# Mutational analysis of a minibinder against an HTH hxlR-type domain-containing protein

The target is an HTH hxlR-type domain-containing protein from Acidobacteriota.

Target sequence: MTQAVNWNGQRVRALRPLDAADSALLEAVGRGEFVINGLRNRDLQRLLFETQPGSPQEAKRRSAQMSRQLRMLRAHGLLQKVPRTHRYHVTAAGRKAITAILTARQASVAQLTKVAA

Starting binder sequence: DDEDFEIFKKELRKILTEFAKGDAGAEKAKKKFKKLLRKVVKYSSFVREILLDFFEFMLELFKKVKNKKAAAKVALKIMVNLYKTFKEIYKEQ

This is the structural model for those sequences.
Amino acid sequence: MTQAVNWNGQRVRALRPLDAADSALLEAVGRGEFVINGLRNRDLQRLLFETQPGSPQEAKRRSAQMSRQLRMLRAHGLLQKVPRTHRYHVTAAGRKAITAILTARQASVAQLTKVAA
Amino acid sequence: DDEDFEIFKKELRKILTEFAKGDAGAEKAKKKFKKLLRKVVKYSSFVREILLDFFEFMLELFKKVKNKKAAAKVALKIMVNLYKTFKEIYKEQ
């Protein structure tokens, strides 16, 4: 059982890179368009939800969900918040880790699929 | 040479080989790998969690593979490379 981490007095869940939702989150955060100016909560919502929210309540729910994801990624050292803004940057360690994770996932599928044939 | 890296590689090879031969089931293999991680990846629970997730993913792929010996070699290579990369990121800076 993977344990959550404590960060700033709050429990934060473990990252599950091979889970579909967390894999999509890492792909979104690692996009090149965010390298220079960073990313915001609504940037992630745009990438991860295909439709507009159908109500103000759904919009709030999505924003809260993304805030929890951003907090989880900060707690694991993958993101840092830009002070006095709504923006986040991927840390240097985060860039390397996300790249390694996504590359290993791709290699696992490709190489073991070849062996399976 | 880094003792932890050589221990990781040697012990992981044993774990994957036993699993590929059918000498150990998935739960036993996961238990052994968790123990190995606590020994050679003391510096980061995040890294241990990531490596465990990949290990479990590899074991699921093994269920679909006819040549389990070849699969064990591929899995070892991928996991060793990931271990080295995370060590550089999170331990050695």
């Amino acid at each position: 059982m993977t344990q959550a981490v404590n960060w700033n007095g709050q429990r934060v869940r473990a990252l599950r890179p091979l889970d579909a939702a967390d894999s999509a989150l890492l792909e979104a955060v690692g996009r090149g368009e965010f390298v220079i100016n960073g990313l915001r909560n609504r940037d992630l919502q745009r990438l991860l939800f295909e439709t507009q929210p159908g109500s103000p309540q759904e919009a709030k729910r999505r924003s809260a969900q993304m805030s929890r994801q951003l907090r989880m990624l900060r707690a694991h050292g993958l993101l840092q918040k830009v002070p006095r803004t709504h923006r986040y940057h991927v840390t240097a360690a985060g860039r390397k880790a996300i790249t390694a994770i996504l590359t290993a996932r791709q290699a696992s599928v490709a190489q073991l699929t070849k062996v399976a044939a | 040479d880094d003792e932890d890296f050589e221990i990781f590689k040697k012990e992981l090879r044993k774990i994957l080989t036993e699993f590929a031969k059918g000498d150990a089931g998935a739960e036993k293999a996961k238990k052994k790998f968790k123990k190995l991680l606590r020994k050679v990846v003391k510096y980061s629970s995040f890294v241990r969690e990531i490596l465990l997730d990949f290990f479990e993913f590899m074991l699921e792929l093994f269920k679909k593979v006819k040549n389990k010996k070849a699969a064990a070699k591929v899995a070892l290579k991928i996991m060793v490379n990931l271990y080295k990369t995370f060590k550089e990121i999170y331990k050695e800076q």

All structures and outcomes described here are computational predictions, and none has been checked by experiment.

## Trial 1: F54→Y

F54, in the binder's third helix, lies against target residues L18, I101, A104 and R105. With F54→Y, the design is a poorer predicted binder than the parent sequence (the best design so far), and the mutation is dropped. The tyrosine hydrogen-bonds to the target backbone at I101 and R105, but packing with I101 is lost, as is the contact between binder F57 and target V109. The hydroxyl probably disturbs a close nonpolar fit by more than its hydrogen bonds repay.

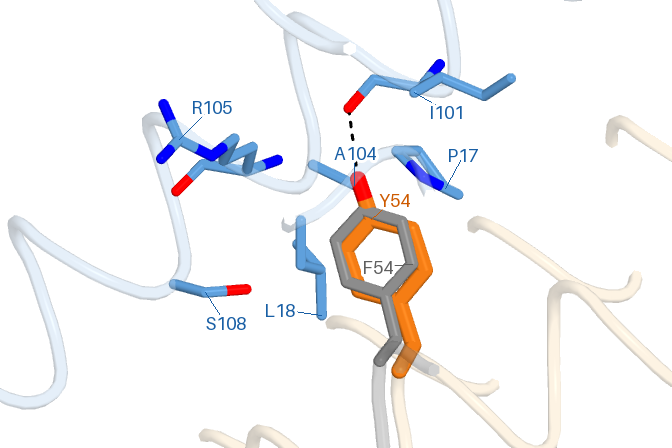
F54→Y near target L18, I101, A104 and R105, with the old side chain in gray, the new one in orange and target residues in blue. These views use one predicted model apiece and draw its polar contacts as dashes; the text goes by what most predictions agree on, which may be fewer bonds.

## Trial 2: F57→L

One helical turn along, binder F57 contacts target L18, S108 and V109. F57→L scores about level with the parent sequence and is not kept. Leucine retains only L18, suggesting that the ring's reach to the other residues is dispensable.

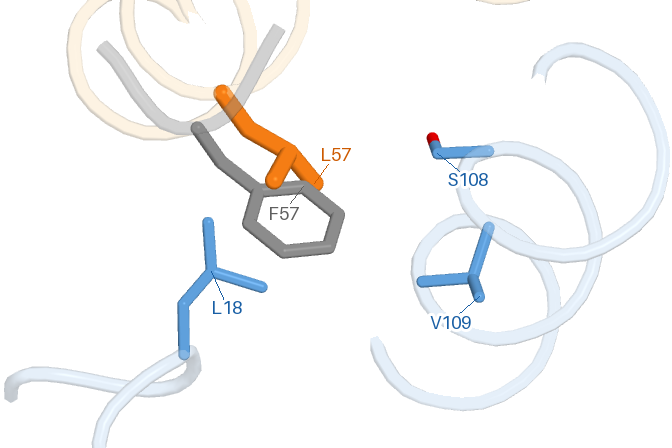
F57→L with target L18, S108 and V109.

## Trial 3: I78→E

In the binder's fourth helix, I78 rests against target A107 and S108. The I78→E variant is predicted to bind more weakly and is discarded. Glutamate only grazes target A107, S108 and Q111, and binder F57 loses S108. The likely cost is trading hydrophobic packing for a charge with no complementary partner.

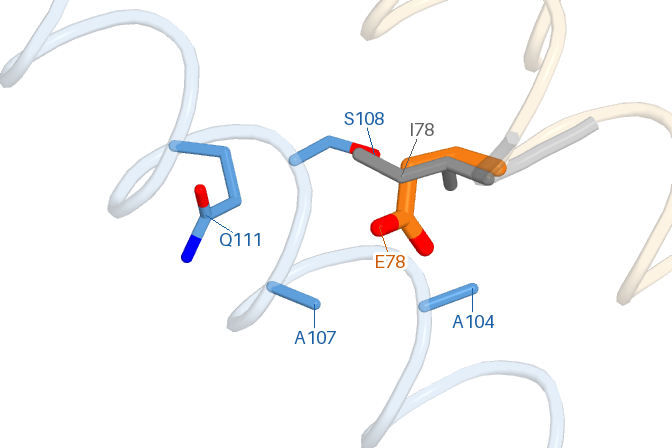
I78→E with target A104, A107, S108 and Q111.

## Trial 4: K64→Q

Binder K64, late in the third helix, has only marginal contact with target A116. K64→Q leaves predicted binding essentially unchanged, so the parent sequence stands. Glutamine is equally peripheral, and a salt bridge that appears elsewhere, between binder D53 and target R16, brings no evident gain.

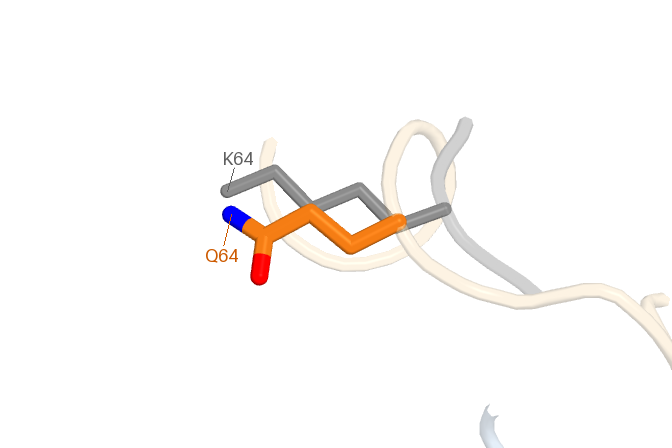
K64→Q, with no target residue near enough to be drawn.

## Trial 5: F86→I

F86, in the binder's fourth helix, covers target A97 and I101. By the model, F86→I makes the design less likely to bind, and phenylalanine stays. Isoleucine keeps A97 but no longer reaches I101, a loss that a new contact between binder I78 and target Q111 apparently cannot offset. Size seems to matter here as well as hydrophobicity.

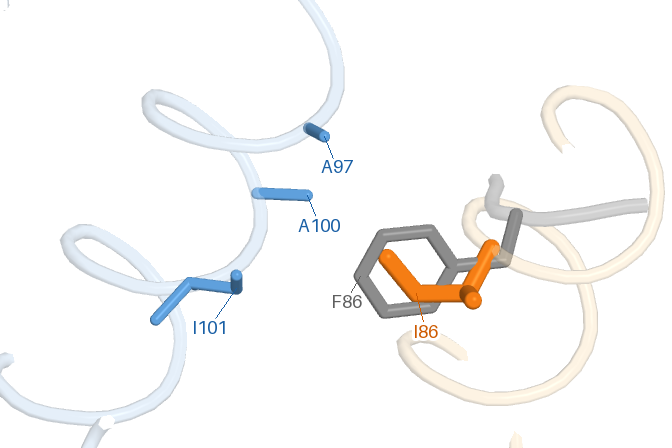
F86→I with target A97, A100 and I101.

## Trial 6: D53→F

From the third helix, binder D53 meets the target loop at P17 and L18 and hydrogen-bonds to the L18 backbone. D53→F scores below the parent sequence and is rejected. The ring leans on target R16 instead, and binder L82 loses target A100. Phenylalanine has no polar group to offer the loop's backbone, which may explain the decline.

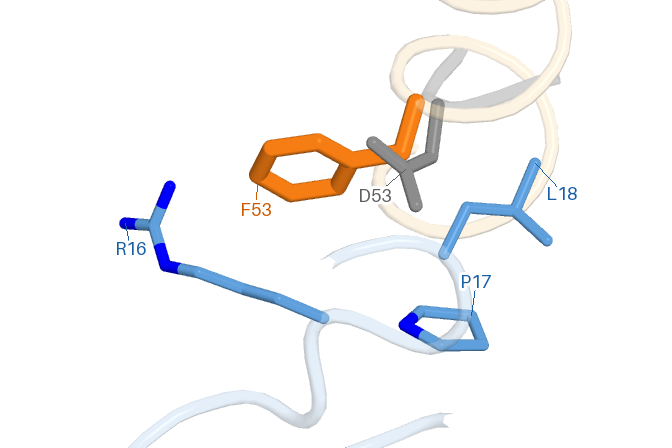
D53→F with target R16, P17 and L18.

## Trial 7: E49→R

Binder E49, also in the third helix, touches T2 near the target's N-terminus. Reversing its charge with E49→R gives a comparable predicted binder, which is not adopted. Arginine brushes target M1, Q3, V5 and H76, while binder M58 shifts from target S108 to L112. Such loose contacts seem to impose little preference for either charge.

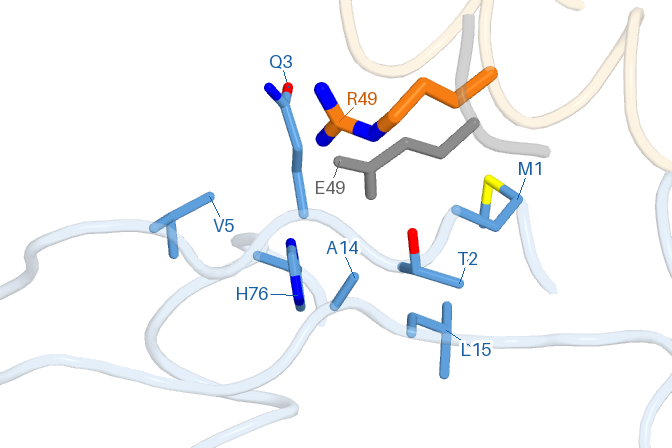
E49→R with target M1, T2, Q3, V5 and H76.

## Trial 8: A70→G

A70, in the binder's fourth helix, is just within reach of target V115. The model finds A70→G about as likely to bind as the parent sequence, which is retained. Glycine remains barely in contact, and binder N67 now meets V115. The alanine methyl group appears to contribute little.

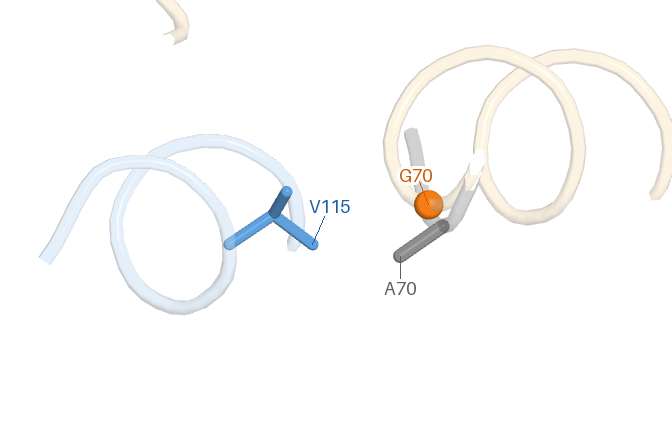
A70→G with target V115.

## Trial 9: T85→Y

Binder T85 sits against target A100 from the fourth helix. Weaker binding is predicted for T85→Y, and it is set aside. Tyrosine keeps A100 and adds target K96, but binder M58 loses target S108 and binder I78 loses target A107. The bulky ring may displace the binder enough to loosen packing farther along the target helix.

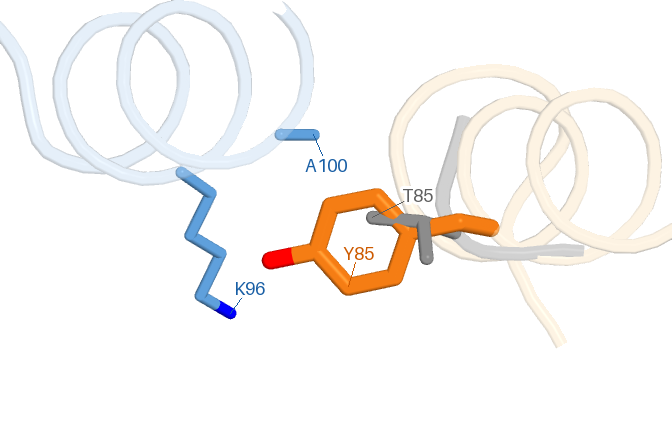
T85→Y with target K96 and A100.

## Trial 10: L61→I

L61, in the binder's third helix, contacts target S108 and L112. L61→I scores much the same as the parent sequence and is not carried forward. Isoleucine preserves both contacts, although binder M58 moves from target S108 to L112 and binder I78 loses S108. Either aliphatic shape seems adequate.

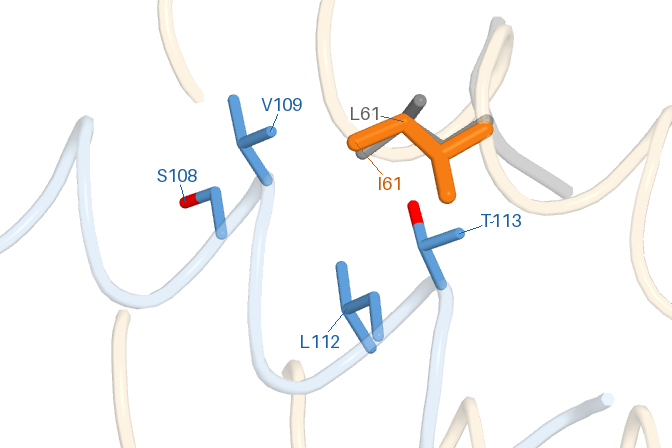
L61→I with target S108, V109, L112 and T113.

## Trial 11: M58→H

Binder M58, in the third helix, lies against target S108. The M58→H design is predicted to bind far more tightly and becomes the parent sequence. Histidine hydrogen-bonds to S108 and rests against target L112, while binder D53 gains a salt bridge with target R16. That bridge and an L112 contact from position 58 have each appeared in neutral trials, so the hydrogen bond is the likeliest source of the gain. An imidazole can pair with the serine hydroxyl while presenting its flat face to a nonpolar neighbor.

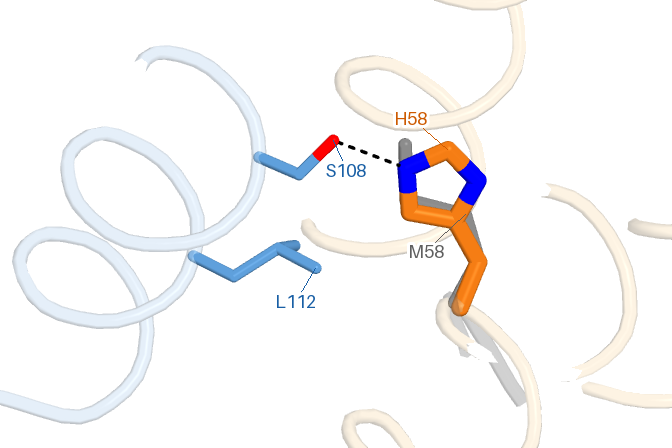
M58→H with target S108 and L112.

## Trial 12: I89→D

I89, late in the binder's fourth helix, spans target A93, K96 and A97. I89→D yields a poorer predicted binder than the new parent sequence and is dropped. Aspartate forms a salt bridge with K96 but gives up both alanines. An ion pair that is probably exposed to solvent seems a poor exchange for that nonpolar packing.

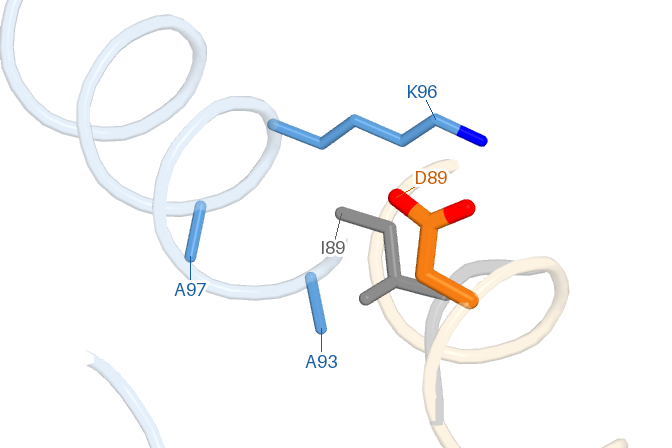
I89→D with target A93, K96 and A97.

## Trial 13: D53→Q

Binder D53 now contacts target R16, P17 and L18, with a salt bridge to R16 and a hydrogen bond to the L18 backbone. D53→Q scores above the parent sequence and is carried forward alongside H58. Glutamine exchanges those interactions for a hydrogen bond to the backbone of target L15. The contacts alone do not explain the gain, though a longer, neutral amide may engage the backbone at a lower cost in shed water.

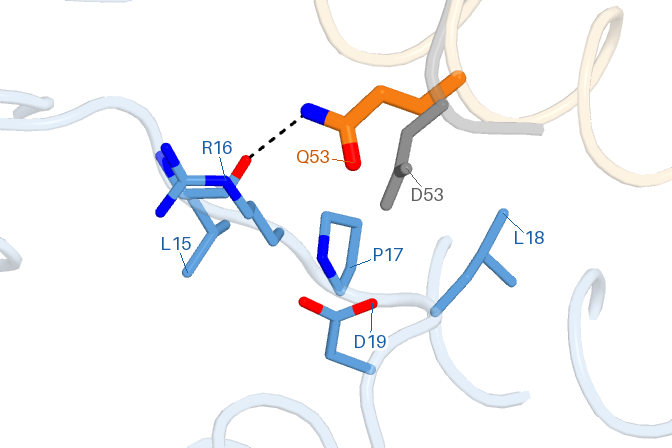
D53→Q with target L15, R16, P17 and L18.

## Trial 14: V65→L

V65, in the loop between the binder's third and fourth helices, touches target A116. Predicted binding hardly changes with V65→L, and valine stays. Leucine moves to target K114 and V115. Binder F54 and L61 gain target S108 and Q111, respectively, while binder V74 and I78 lose target L112 and S108. These changes appear to cancel.

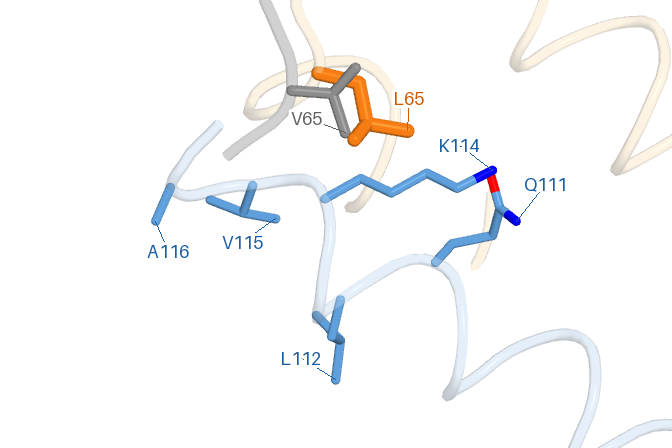
V65→L with target K114, V115 and A116.

## Trial 15: Q53→W

Binder Q53 hydrogen-bonds to the backbone of target L15. Q53→W makes the design far less likely to bind, by the model, and is discarded. Tryptophan lies against target R16 and P17 without that bond, and binder T85 loses target A100. As with phenylalanine, a bulky ring seems unable to replace a polar link to the loop's backbone.

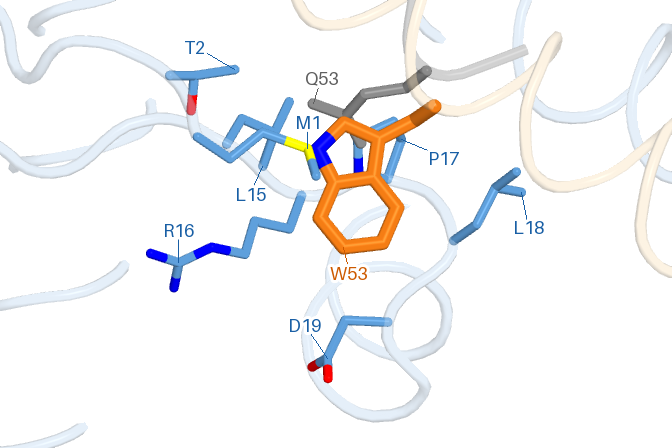
Q53→W with target L15, R16, P17 and L18.

## Trial 16: F57→Y

Binder F57 still contacts target L18, S108 and V109. F57→Y is neither a better nor a poorer predicted binder, so the parent sequence is unchanged. Tyrosine keeps the same partners. Together with the leucine result, this suggests a tolerant position where contact with L18 may suffice.

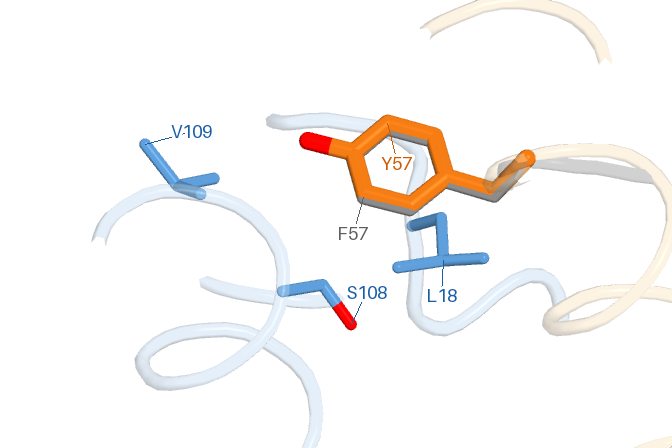
F57→Y with target L18, S108 and V109.

## Final design and interface preferences

The best design carries M58→H + D53→Q. It scores far above the starting binder, and its interface is predicted with confidence.

Final binder sequence: DDEDFEIFKKELRKILTEFAKGDAGAEKAKKKFKKLLRKVVKYSSFVREILLQFFEFHLELFKKVKNKKAAAKVALKIMVNLYKTFKEIYKEQ

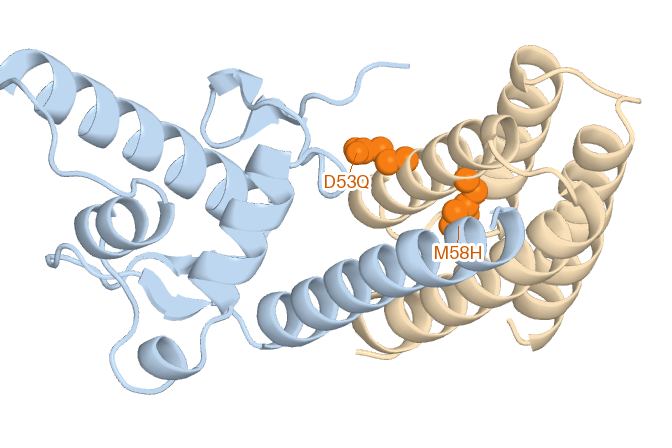
The final complex, with the target in pale blue, the binder in pale orange and side chains that differ from the start as orange spheres.

The predictions favor hydrophobic coverage of the target's alanine-rich helical surface by the binder's third and fourth helices. Phenylalanine is preferred at binder positions 54 and 86, both against target I101, and isoleucine at 78 and 89, against target A107 and A93/A97, respectively. Binder F46, I50, V74, L82 and Y90 extend the interface but were not varied.

Within this framework, the model favors polar side chains at two binder sites: histidine at 58, pairing with target S108, and glutamine at 53, reaching the backbone of target L15. Binder positions 57 and 61 accept the similar side chains tried, and peripheral positions 49, 64, 65 and 70 show little preference.

The predictions argue against acidic residues at binder positions 78 and 89, bulky rings at 53 and 85, tyrosine at 54 and a smaller side chain at 86. Here, a new hydrogen bond or salt bridge does not appear to pay when it costs the binder its nonpolar fit to the target helix.